# Minibinder design against a Bacillaceae shikimate kinase

The site on this Bacillaceae shikimate kinase mixes exposed hydrophobic side chains with charges of both signs and glycine-rich loops. A binder has to cover the greasy patches while finding partners for the polar groups it takes out of water. Every structure and binding outcome here is a computed prediction, not a measurement.

Target sequence: MKTVYLTGFMGSGKTTVGALLGEALGVPVIDTDHVIEEQQGKRITEIFAEEGEAAFRAYEKDVLRTMPSFDAVVTTGGGLPMAAENRAYMAEHGTVVFLHCPLEVIFERLEGDETRPLFDAQKKEEMISLFQARLPHYQNCDLEVNTGGHAAQATVAHIVRSLQEKK

Starting 75-residue binder: MSEEDLLKKIEDAFDDYEKDLEEFYKINGDEDEEVLKQFDFLELDKLFDKLDELFFNYFYGDGGSFFFFFDYFNN

The binder has three helices, and helix 2 supplies most of the starting interface. Each step alters the reference, meaning the best design so far. Substitutions always refer to the binder.

Step 1. For the F14Y/N28H/E31L variant, the interface is predicted to bind no differently from the reference. In helix 1, Y14 rests against target R116 and L118 just as phenylalanine does. H28 reaches target A49 while binder F24 loses it, and binder Y17 and L47 pick up target L118. Loop position 31 stays clear of the target. The substitutions are dropped.

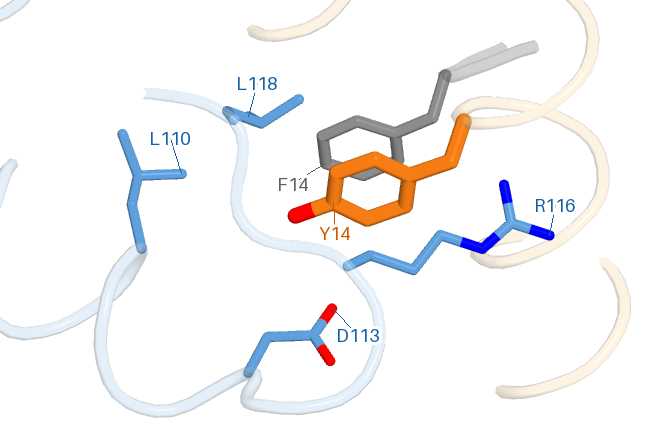
F14Y with target L110, D113, R116 and L118, showing the old side chain in gray, the new one in orange and target residues in blue. In every panel, a dashed line is a polar contact in that particular model; some don't hold up in repeat predictions, and the text doesn't count them.

Step 2. E18D makes no difference to predicted binding. The shorter acid on helix 1 still forms the salt bridge to target R116, whose long, flexible side chain can probably accommodate either length. The reference stays.

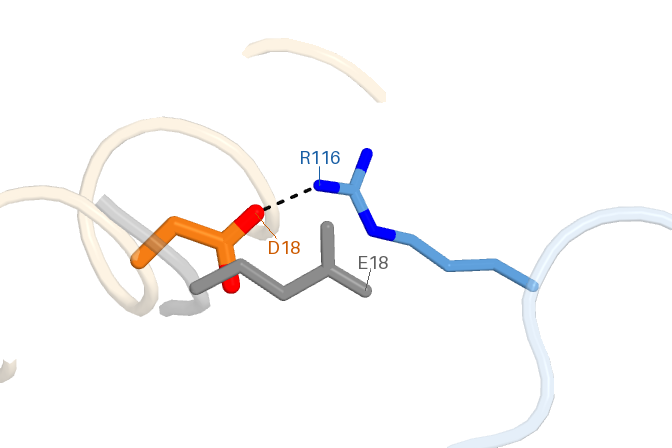
E18D with target R116.

Step 3. Carrying D15R/F68M, the design is expected to bind about as well as the reference. Reversing the charge at 15 removes a salt bridge to target R116, and M68 in helix 3 gives up the ring's contact with target A152. Binder F69 gains target L110, so either the lost contacts matter little or this offsets them. Neither substitution is kept.

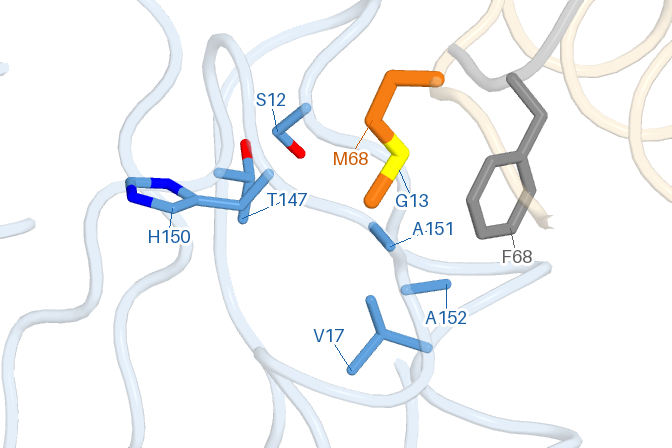
F68M with target H150, A151 and A152.

Step 4. D71E has a neutral influence on modelled binding. The longer acid in helix 3 loses the salt bridge to target R109, and the binder shifts on the target. That bridge appears dispensable, though the movement clouds the comparison. D71 stays.

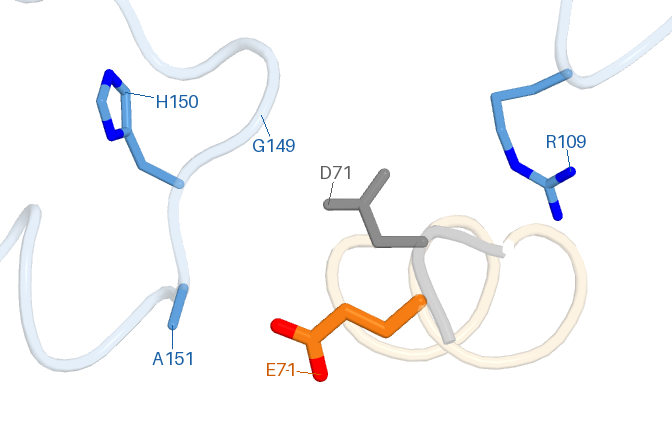
D71E with target R109, H150 and A151.

Step 5. For the F48L variant, predicted affinity holds steady. In helix 2, the phenylalanine covers target M10 and G11, whereas leucine meets M10 and L110. The binder repositions, its Q38 hydrogen-bonding to target E53 and its F68 meeting target T16. A smaller hydrophobe seems tolerable here, but it is not adopted.

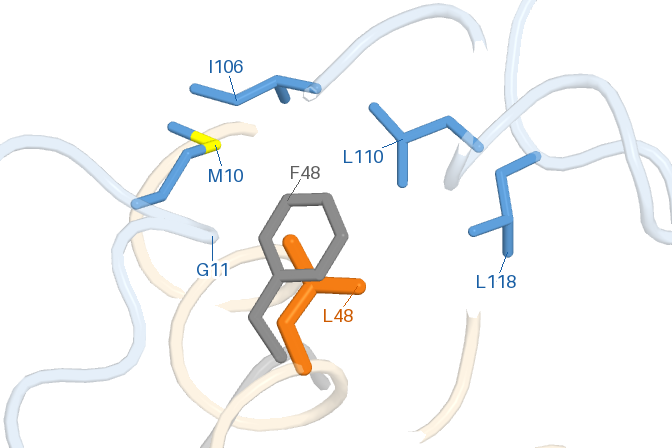
F48L with target M10, G11 and L110.

Step 6. The binder bearing D45E is predicted to engage the target more tightly than the reference does. Both acids lie against target M10 from helix 2, but glutamate also hydrogen-bonds to the backbone of target G78. Its extra methylene probably brings the carboxylate within reach of this glycine-rich loop, where backbone NH groups can stabilize a negative charge. This variant becomes the reference.

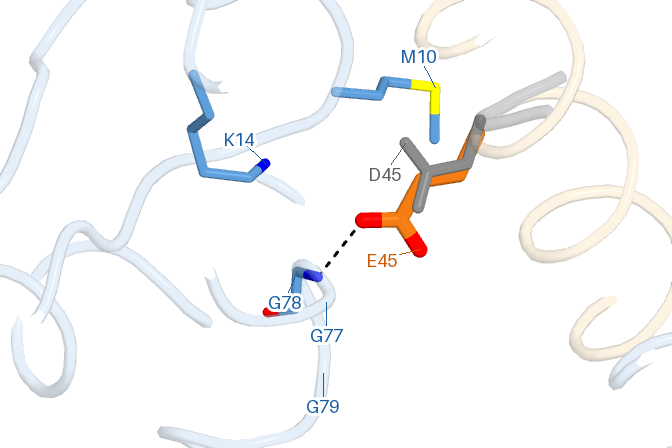
D45E with target M10, K14, G77, G78 and G79.

Step 7. For the E45S/K46F/F68Y variant, the interface is predicted to bind worse. Serine keeps target M10 but loses the bond to G78. F46 lies against target I44 and T45 but forfeits the lysine's salt bridge to D33, and Y68 leaves target A151 and A152, only grazing R109. Binder D40 also loses target K123, and binder D52 loses T15. The missing polar anchors are a plausible cause, though no single substitution can be blamed. All are discarded.

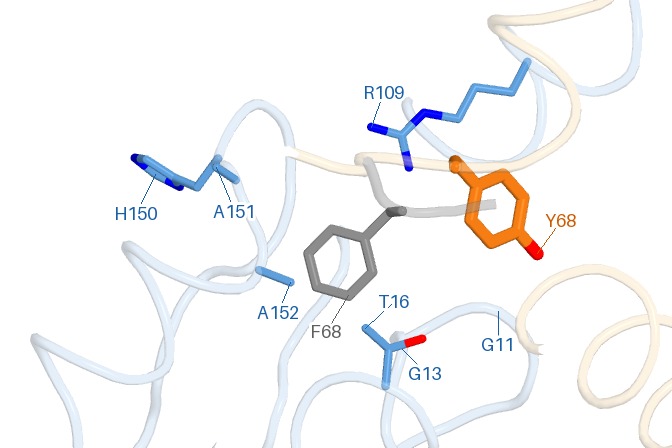
F68Y with target R109, A151 and A152.

Step 8. D16Q/V35L makes predicted binding stronger. In helix 2, valine only brushes target F48, while the longer leucine settles against the ring. Q16 in helix 1 comes just within reach of target R43, where aspartate has no stable contact. Binder Y17 gains a hydrogen bond to target K123, and binder F66 meets Q153. Better coverage of the ring may explain the gain, but the substitutions are only tested together. Both enter the reference.

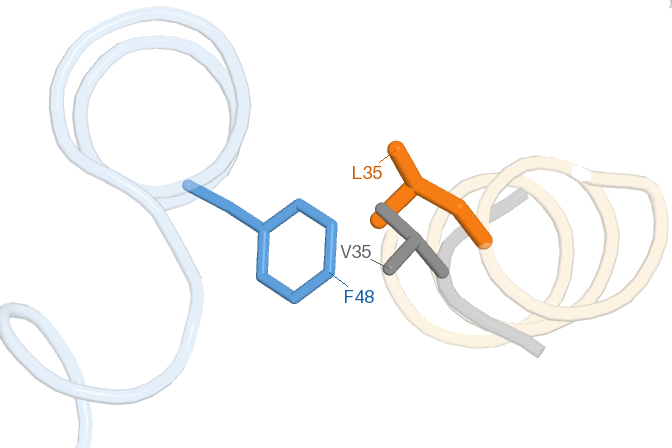
V35L with target F48.

Step 9. Carrying Q38R, the design is predicted to be a stronger binder than the reference. Glutamine in helix 2 makes only glancing contact with target F48 and E53. Arginine forms a salt bridge with that glutamate, and binder L42 now reaches target F56. Added length and a complementary charge probably account for the improvement. R38 is carried forward.

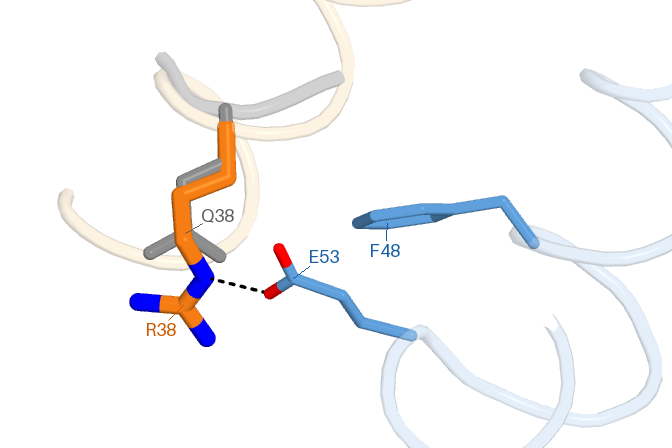
Q38R with target F48 and E53.

Step 10. E43A/F56L/Y60R, all in helix 2, favors binding in the model. R60 trades the tyrosine's contact with target T16 for a salt bridge to E23. L56 keeps target T16 but releases A19 and L20. A43 gives up a hydrogen bond to target T45, which binder D20 now supplies, and binder I27 meets target A49. Binder D15 loses target R116, and L42 loses T45. The credit cannot be divided among the substitutions, and all join the reference.

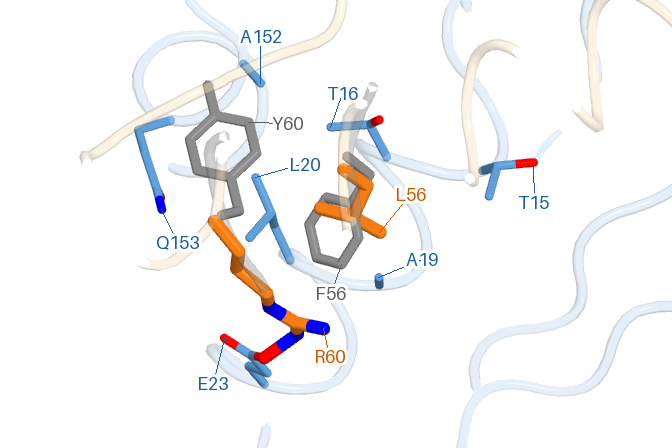
F56L/Y60R with target T16, A19, L20 and E23.

Step 11. For the Q16E/F39K/F66K variant, predicted affinity declines sharply. K39 in helix 2 still touches target F48 but no longer covers T45. E16 only grazes target R43 despite its opposite charge, and K66 loses a faint contact with target T16. Binder K46 gains target I44, but binder F24, N28 and L42 lose target F48, the A49 backbone and F56, respectively. Putting a charge into this hydrophobic cluster is a likely cause, although F39K is not tested alone. The reference stands.

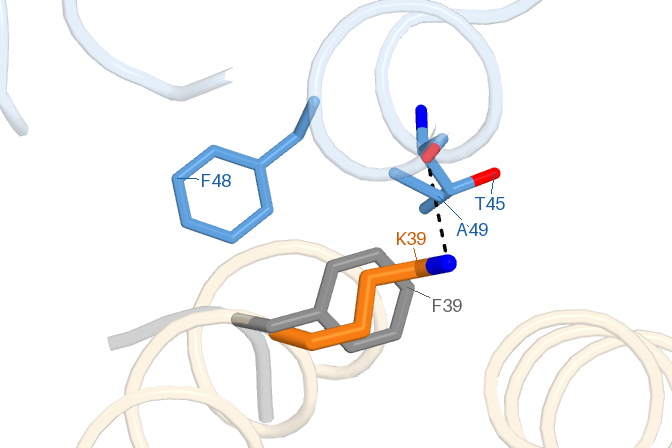
F39K with target T45, F48 and A49.

Step 12. The binder bearing S65W is expected to engage the target about as tightly as the reference does. Neither side chain at this loop position makes lasting contact with the target. Binder F48 loses target L118 and R60 loses its bridge to E23, suggesting that neither contact is essential. S65 stays.

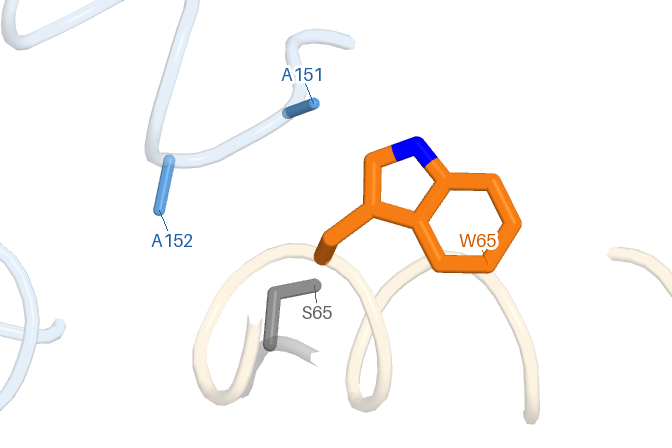
S65W with target A151 and A152.

Step 13. For the I10W/K37R/E53Q variant, the interface is predicted to bind no differently. In helix 2, R37 adds a salt bridge to target E126, which lysine merely lies against, and position 53 skims target T15 either way. Position 10 in helix 1 remains out of contact, while binder D15 regains target R116. The added bridges bring no evident benefit, perhaps because water competes for them. The variant is set aside.

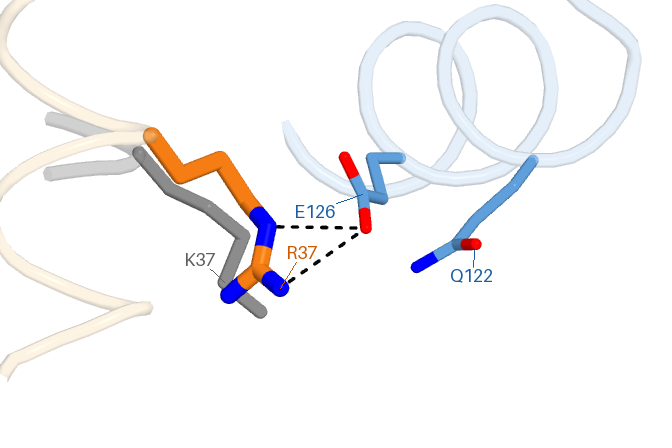
K37R with target Q122 and E126.

Step 14. I10L/F14W leaves predicted binding unchanged. Position 10 still misses the target, and tryptophan meets the same target R116 and L118 as phenylalanine. The larger ring finds no new partner, and the reference is retained.

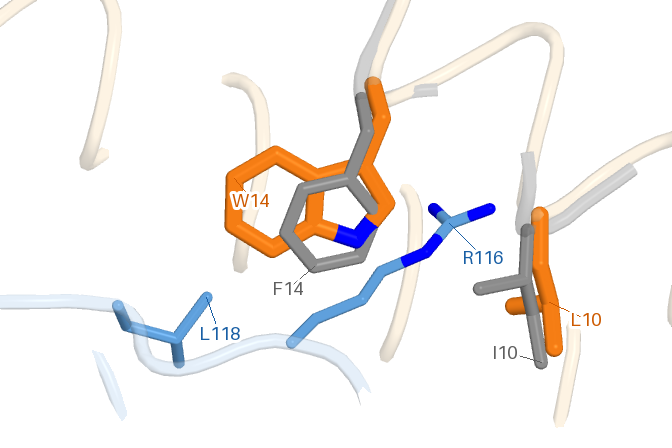
I10L/F14W with target R116 and L118.

Step 15. Carrying F14Y/F70H/N74L, the design is expected to match the reference. Y14 again keeps target R116 and L118, with binder Y17 also reaching L118. In helix 3, H70 holds target R109 but loses L110, while L74 swaps light contacts with target E108 and G112 for R109. Binder E45 loses target G77. These exchanges may be minor or may cancel, and none is kept.

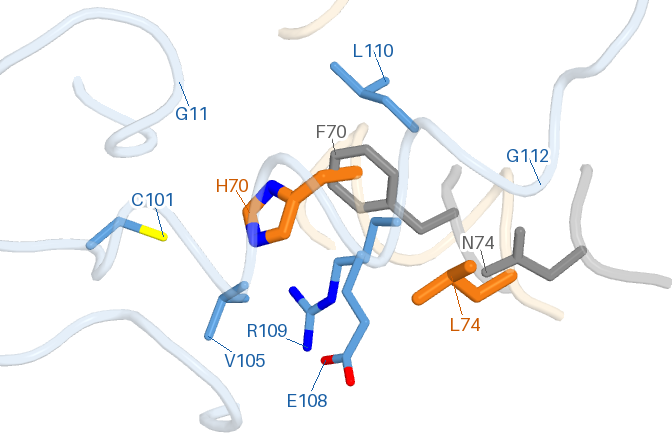
F70H/N74L with target E108, R109, L110 and G112.

The best design overall is that of step 10, carrying D16Q/V35L/Q38R/E43A/D45E/F56L/Y60R. Its interface is modelled with confidence, and it is predicted to bind far better than the starting design.

Final binder: MSEEDLLKKIEDAFDQYEKDLEEFYKINGDEDEELLKRFDFLALEKLFDKLDELFLNYFRGDGGSFFFFFDYFNN

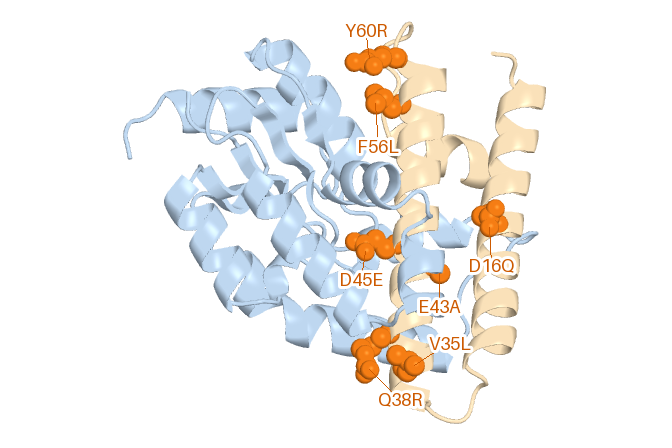
The final complex, with the target in pale blue, the binder in pale orange and side chains that differ from the start as orange spheres.

The predictions favor a binder whose helix 2 combines hydrophobic cover with well-placed charges. The clearest preferences, each tested alone, are glutamate at 45, which reaches the target's G78 backbone and K14, and arginine at 38, which pairs with target E53. In the final model, binder F24, L35, F39 and L42 surround target F48, while binder F41, L44 and F48 cover target M10. Binder D40, K46 and R60 pair with target K123, D33 and E23, and binder D52 hydrogen-bonds to target T15 and T16.

Position 14 appears to accept phenylalanine, tyrosine or tryptophan, and position 18 either acid. The predictions argue against shortening E45, removing the charge at 46 or making 39 charged, though this evidence comes from combined substitutions. They show no gain from bulk at 10 or 65, or from extra salt bridges to target R116 and E126.